Q: What is the starting design, and how does it sit on its target?

The target is UPF0738 protein NG54_10850 from Heyndrickxia ginsengihumi: MRTKIMLNQSEVLENSLELYCDQPIAFSQLRPAGRMLVDSDECSFVYLTEDDKEYTYLYLPTEIWHDLQQALKHHKNVVAVSKNERLELLDFHEEMDYLISNIEGNSNYGEEFVAKVEAIFLAKTNE

The binder is a nanobody: EVQLVESGGGLVQAGGSLRLSCVASGINLVNLALAWYRQPPGNERDWVATILHRSIEYADSVKGRFTVSRDNAKNTLYLQMNSLEPEDTATYYCWDMLRDIWGQGTLVTVSS

Computed backbone of the complex, before any changes:
């Protein structure tokens, strides 16, 4: 069985970006895998975590992308949070930079998805 | 729809080499998190390698002998198998980890 967790809420803090889920999650039982994927069908970035047996997929949907862009721009630590449990998403910046560069101009991901990524993550700051 | 089709299996002598292919359709490889598994006759599926975008990990039993590569233009993942041994005899499967989709498998038989 594939476990997917939607991190559909976020808060930008001074030194971190906190990501939240609607349901309680035992993040202390998970390890960050330091790897990310794209799910263009769900218009989401996906961060992999694991326990002793399986991967758990942390989905980063468009609802939080503005805050993700802020975290990338300001080099904030990205942390998944549930109650008092925290999971730092290791290698998040390196993985996101790689994914964004691979998506840019790449119609293999689908035109709508590419356009959303470019608009939010590659927009010029000279505005 | 995602489809995975393995090919390139066959009979090979011990010490030989063989290259397997996994052709993905319905999505391109840039969306794939793939793994290679193998199922020896009458046994459970054993993990061989995991491919997550740009990172690749191998089972200890195949390190140094097996290499994963890809050709994005052909939407194809390869498994190069060198220094084959009779214990490598198995049906080899690729697996889309995100969608939980398996290919039909390709049989590799290594004769002593």
């Amino acid at each position: 069985m594939r476990t997917k967790i939607m991190l559909n809420q976020s808060e930008v803090l001074e030194n971190s970006l906190e990501l939240y889920c609607d349901q309680p999650i035992a993040f202390s039982q998970l390890r960050p895998a330091g790897r990310m994927l794209v799910d263009s069908d769900e218009c989401s970035f996906v961060y992999l975590t694991e326990d002793d047996k399986e991967y758990t997929y942390l989905y980063l949907p468009t609802e939080i992308w503005h805050d993700l862009q802020q975290a990338l721009k300001h080099h904030k630590n990205v942390v998944a949070v549930s109650k008092n449990e925290r999971l730092e998403l290791l290698d998040f910046h390196e993985e996101m930079d790689y994914l964004i560069s691979n998506i840019e101009g790449n119609s293999n991901y689908g035109e709508e998805f590419v356009a959303k990524v470019e608009a939010i993550f590659l927009a010029k700051t000279n505005e | 729809e995602v489809q995975l089709v393995e090919s390139g299996g066959g009979l090979v002598q011990a010490g030989g080499s063989l290259r397997l292919s996994c052709v993905a359709s319905g999505i391109n490889l840039v969306n794939l998190a793939l793994a290679w598994y193998r199922q020896p006759p009458g046994n459970e599926r054993d993990w061989v390698a995991t491919i997550l975008h740009r990172s690749i990990e191998y089972a200890d039993s195949v390190k140094g002998r097996f290499t994963v590569s890809r050709d994005n233009a052909k939407n194809t993942l390869y498994l190069q198998m060198n220094s084959l041994e009779p214990e490598d005899t198995a049906t080899y499967y690729c697996w889309d980890m995100l969608r939980d989709i398996w290919g039909q498998g390709t049989l590799v038989t290594v004769s002593s």

A: Binding is judged here by computer modelling, so all structures and outcomes are calculated, not measured. Numbering runs sequentially along each chain, without an antibody scheme. The binder's CDR1 lies against target N108 and Y109. CDR2 spans the strand residues R35 and L37 and the helical residues E95, Y98 and L99, while CDR3 reaches R2, D39, D41, Y55 and Y57. Each mutant is compared with the parent, the best design so far.

Q: Binder H53 in CDR2 packs against target L37, Y98 and L99, and D100 in CDR3 forms a salt bridge with target R2. What does H53->Y/D100->G do?

A: The mutant is predicted to bind worse, and the parent stays. No reliable pose emerges. Tyrosine may crowd the site and glycine gives up a charge pair, but their effects cannot be separated.

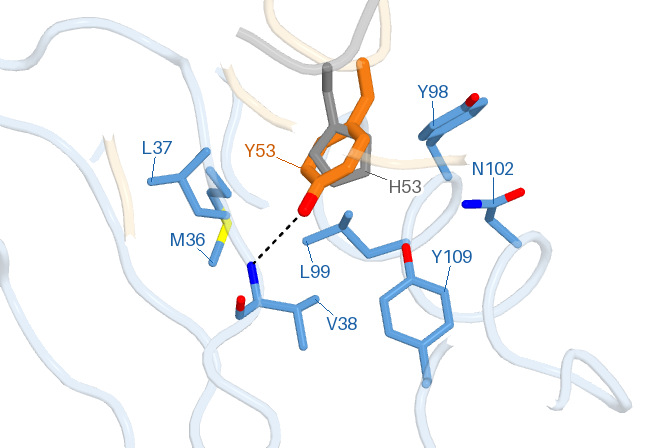
H53->Y beside target L37, Y98 and L99, with the old side chain gray, the new one orange and target residues blue. Dashes in these pictures mark polar contacts in a single prediction; the discussion ignores those that don't recur across predictions.

Q: M97 in CDR3 rests on target Y55, and its backbone hydrogen-bonds to target R2. How does M97->F fare?

A: It comes out behind in the prediction and is dropped. Its placement is uncertain, though a rigid ring may fit poorly where a slimmer aliphatic chain sits.

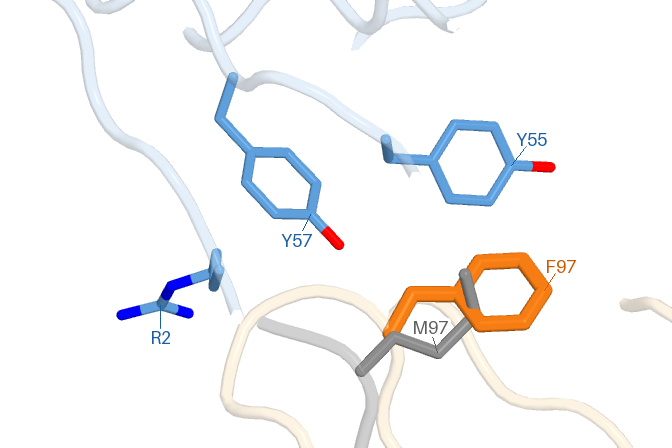
M97->F with target R2, Y55 and Y57.

Q: In CDR1, N28 touches target N108 and bonds to its backbone, while V30 touches target Y109 and makes a backbone hydrogen bond to it. What about N28->P/V30->E?

A: This pair is more likely to bind, by the model, and becomes the parent. P28 still leans on N108, and E30 hydrogen-bonds to target N106 and N108. A carboxylate suits those amides and proline may steady the loop, but either could be responsible.

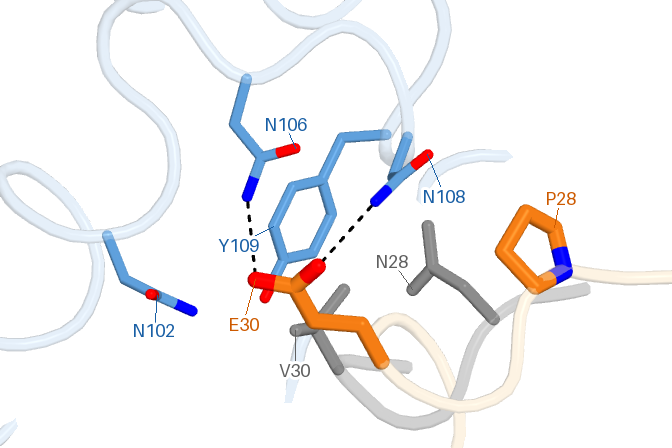
N28->P/V30->E near target N106, N108 and Y109.

Q: R54 in CDR2 makes a salt bridge with target E95 and lies against Y98. What happens with R54->N?

A: Predicted binding is far worse, so arginine stays. The model cannot place the mutant with confidence. A short, neutral side chain probably lacks the reach and charge this acidic helix favors.

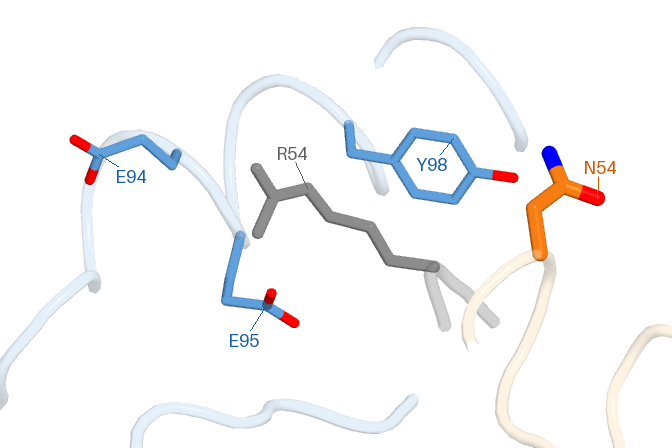
R54->N laid onto the parent's pose, with target E94, E95 and Y98.

Q: Next is L52->Y/R54->W/E57->Y/W95->I. Binder L52 now contacts target R35 and L37, R54 pairs with E95, E57 pairs with R35, and W95 grazes Y57. How does it do?

A: It falls far behind in the prediction and is discarded, with no trustworthy pose. Losing both salt bridges while adding bulky rings to CDR2 is a plausible cause, though no single mutation can be blamed.

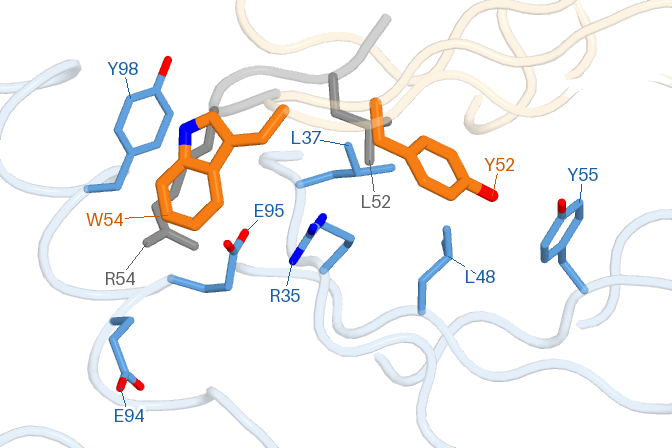
L52->Y/R54->W with target R35, L37, E95 and Y98.

Q: N31 in CDR1 hydrogen-bonds to target S40 and sits against Y109. What comes of N31->I?

A: The mutant is predicted to bind far better and is the new parent. I31 gives up the S40 bond and packs against both N108 and Y109, while binder R54 gains packing against target E95. Nonpolar contact beside the tyrosine ring seems worth more than the lost hydrogen bond.

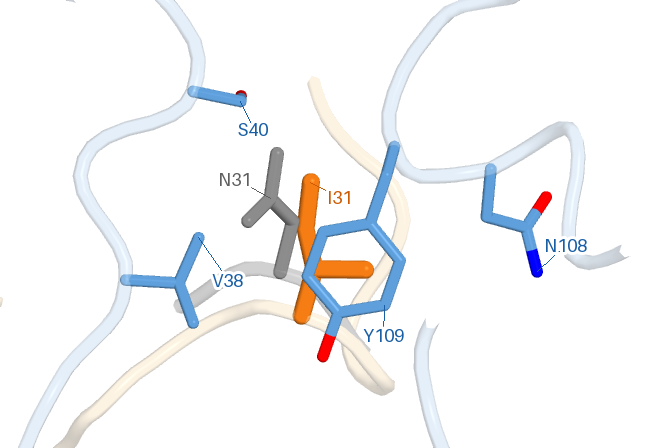
N31->I among target S40, N108 and Y109.

Q: Consider I31->M/H53->Y/E57->Y/L98->F. Binder I31 touches target N108 and Y109, H53 nestles among L37, Y98 and L99, E57 pairs with R35, and L98 meets D39 and Y57. What is the result?

A: It is much less likely to bind, by the model, and is set aside. With no dependable pose, crowding from the larger rings and the lost charge pair are only guesses.

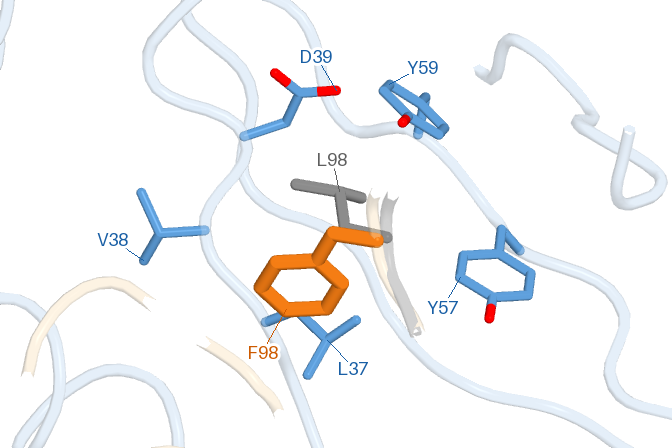
L98->F laid onto the parent's pose, with target L37, D39, Y57 and Y59.

Q: And E30->Q/T50->S/L52->E/S55->F? Binder E30 bonds to target N106 and N108, T50 brushes Y55, L52 contacts R35 and L37, and S55 hydrogen-bonds to R35.

A: The prediction puts it far behind the parent, which stays. Q30 only skims the asparagines, S50 has no consistent contact, and F55 touches R35 without bonding to it. Binder H53 loses its backbone bond to target Y98, and R54 its packing on E95. E52 gains a salt bridge with R35, apparently too little to offset these losses.

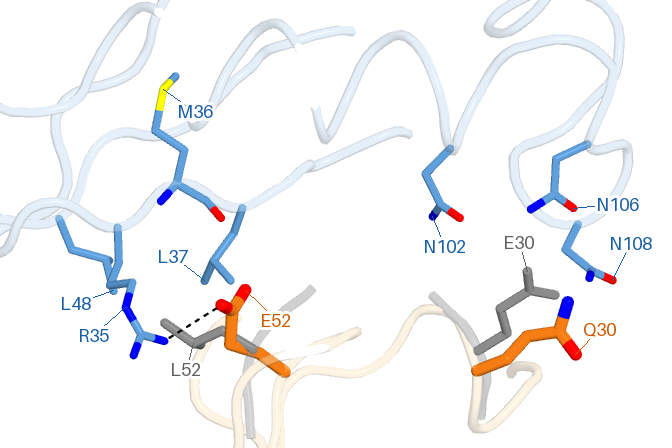
E30->Q/L52->E with target R35, L37, N106 and N108.

Q: D100 in CDR3 has no steady target contact in this parent. Does D100->E change anything?

A: Predicted binding is about the same, so D100 remains. The longer glutamate touches target M1 and R2 and bonds to the R2 backbone. Contacts at a chain end, which is often mobile, may count for little.

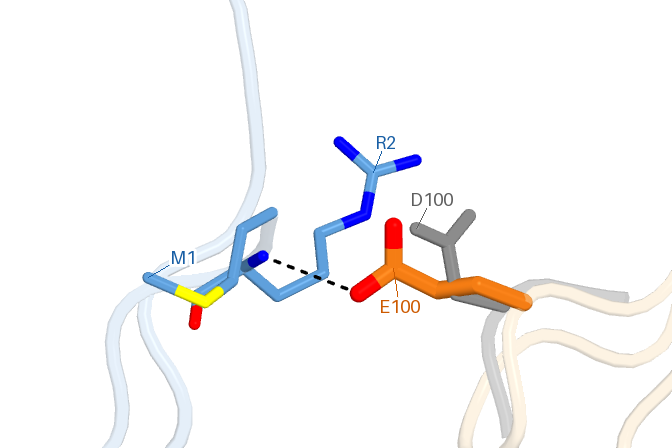
D100->E beside target M1 and R2.

Q: Binder R54 lies along target E94, E95 and Y98, pairing with E95 but close to the positive R35. What does R54->S give?

A: This mutant is predicted to bind worse and is not kept. Serine hydrogen-bonds to E95 and still touches Y98, but the salt bridge is gone. As with asparagine, the lost charge and reach probably matter, here outweighing any relief from repulsion by R35.

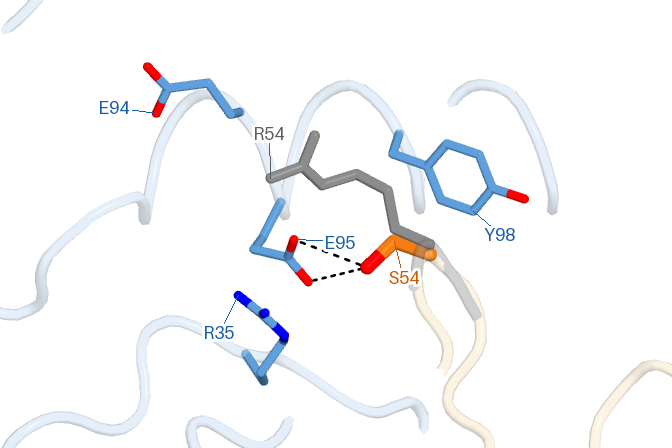
R54->S with target R35, E94, E95 and Y98.

Q: E57 in CDR2 forms a salt bridge with target R35. How does E57->D compare?

A: It comes out ahead in the prediction and becomes the parent. D57 makes the same salt bridge, so the contacts do not explain the gain. A shorter side chain might lose less freedom on pairing.

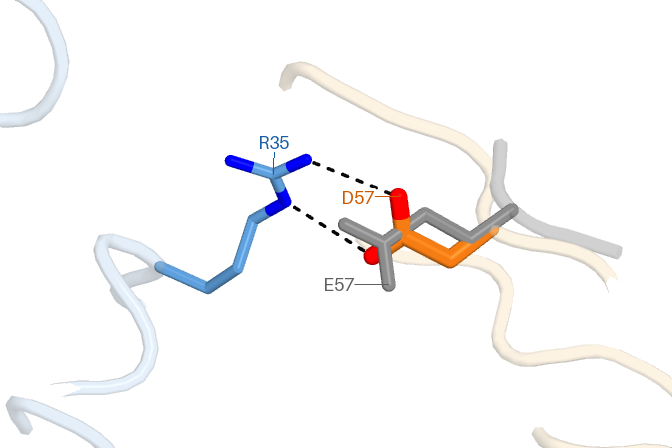
E57->D facing target R35.

Q: Binder L52 now leans on target R35, and S55 touches and hydrogen-bonds to it. What about L52->I/S55->K?

A: The two designs come out level in the prediction, and the parent is retained. I52 reaches L37 as well as R35, and K55 pairs with target E95, though near the like charge of R35. Binder H53 loses its L37 contact and its bonds to target Y98 and Y109, so gains and losses may cancel.

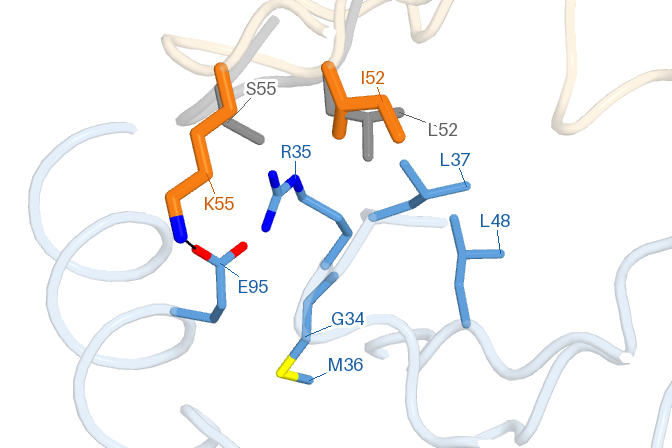
L52->I/S55->K with target R35, L37 and E95.

Q: Binder H53 packs against target L37, Y98 and L99 and makes hydrogen bonds with V38, Y98 and Y109. What does H53->N do?

A: By the model, the mutant is far less likely to bind, and it is dropped. N53 has only Y98 packing and a bond to the target M36 backbone, and binder R54 stops packing against E94 and E95. In this parent, the smaller side chain seems to leave histidine's contacts unreplaced.

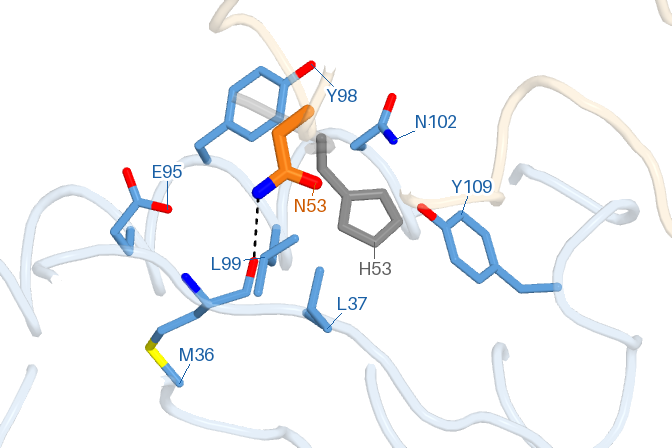
H53->N among target M36, L37, Y98, L99 and Y109.

Q: Binder I31 sits against target N108 and Y109, while T50 just brushes Y55. How does I31->N/T50->L turn out?

A: It is predicted to bind worse, leaving the parent in place. N31 regains the S40 bond and keeps Y109 but loses N108, and L50 still hardly meets Y55. Binder H53 and M97 pick up target V38 and L48, respectively. The decline fits the earlier preference for isoleucine at 31, although L50 may contribute.

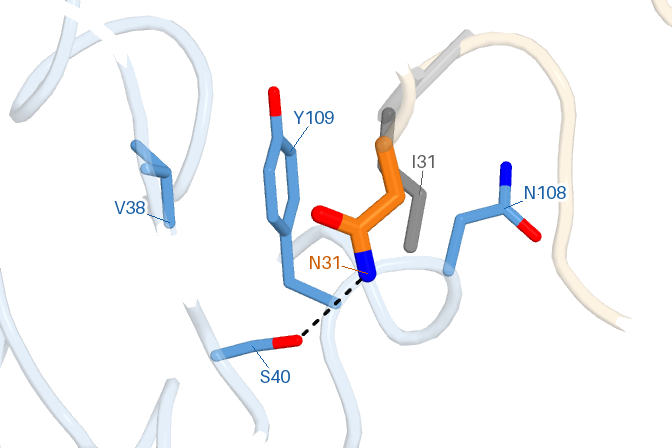
I31->N with target S40, N108 and Y109.

Q: Take E30->V/L52->I/H53->N/R54->H. Binder E30 bonds to target N106 and N108, L52 touches R35, H53 contacts L37, Y98 and L99, and R54 pairs with E95. Where does it land?

A: It lands behind the parent in the prediction and is not carried forward. I52 adds L37, but V30 only grazes N108, N53 again meets just M36 and Y98, and H54 touches only Y98. Binder R99 also loses its salt bridge with target D41. The lost polar contacts probably add up.

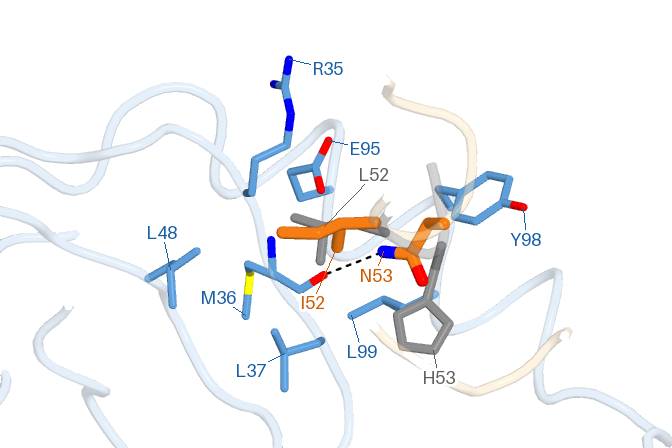
L52->I/H53->N with target R35, M36, L37 and Y98.

Q: What about L52->I/H53->N/S55->K/M97->I? Binder L52 and S55 contact target R35, H53 sits among L37, Y98 and L99, and M97 rests on Y55 with backbone bonds to R2 and Y57.

A: This mutant is predicted to bind better and becomes the parent. I52 touches R35 and L37, and N53 packs against Y98 while bonding to E95 and the M36 backbone. K55, still near R35, pairs with both E94 and E95. Binder R54 shifts its salt bridge to E94, losing its packing on the glutamates but moving clear of R35. I97 packs against Y55 and Y57 and keeps the backbone bond to Y57.

H53->N alone is predicted to be harmful and L52->I/S55->K neutral, so a rearranged polar network, the added packing of I97, or both may explain the gain. M97->I is never tested alone.

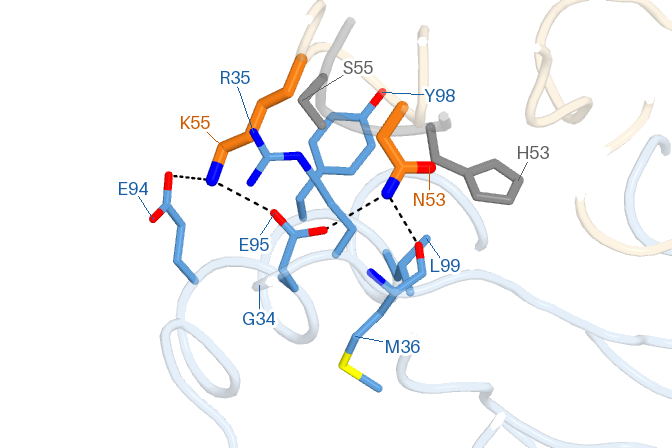
H53->N/S55->K with target R35, M36, E94, E95 and Y98.

Q: Which design is best overall?

A: That last mutant, which is predicted to bind far better than the start and has a confidently modelled interface. It carries N28->P/V30->E/N31->I/L52->I/H53->N/S55->K/E57->D/M97->I.

Its sequence is: EVQLVESGGGLVQAGGSLRLSCVASGIPLEILALAWYRQPPGNERDWVATIINRKIDYADSVKGRFTVSRDNAKNTLYLQMNSLEPEDTATYYCWDILRDIWGQGTLVTVSS

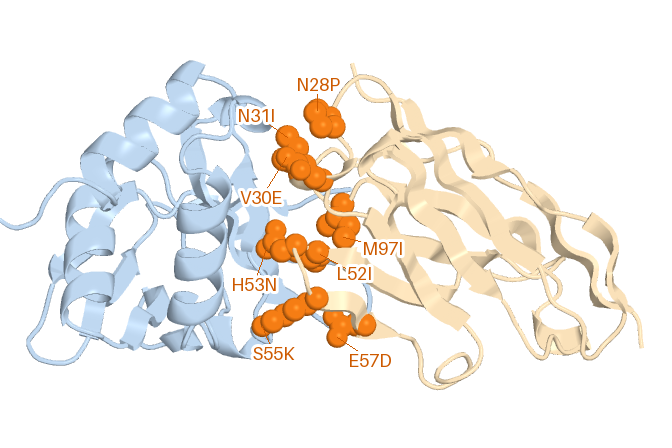
The whole final complex, with the target pale blue, the binder pale orange and side chains that differ from the start as orange spheres.

Q: What does this target want from a binder?

A: The predictions favor nonpolar packing against target N108 and Y109, most clearly from isoleucine at binder 31. Nearby, they favor P28 together with E30, which bonds to the target's asparagines.

In CDR2 they favor complementary charges: arginine at binder 54 toward target E94 and E95, and aspartate over glutamate at 57 toward R35. Position 53 needs either histidine's broad contacts or asparagine in the company of I52, K55 and I97. Aliphatic side chains at binder 52, 97 and 98 cover target L37, Y55 and Y57 in the best design.

The predictions disfavor short neutral residues at 54, phenylalanine at 97, and asparagine introduced alone at 53. Every mutant adding aromatic bulk to CDR2 also falls behind, though always with other mutations present. Extra contacts at the target's N-terminus bring no predicted benefit.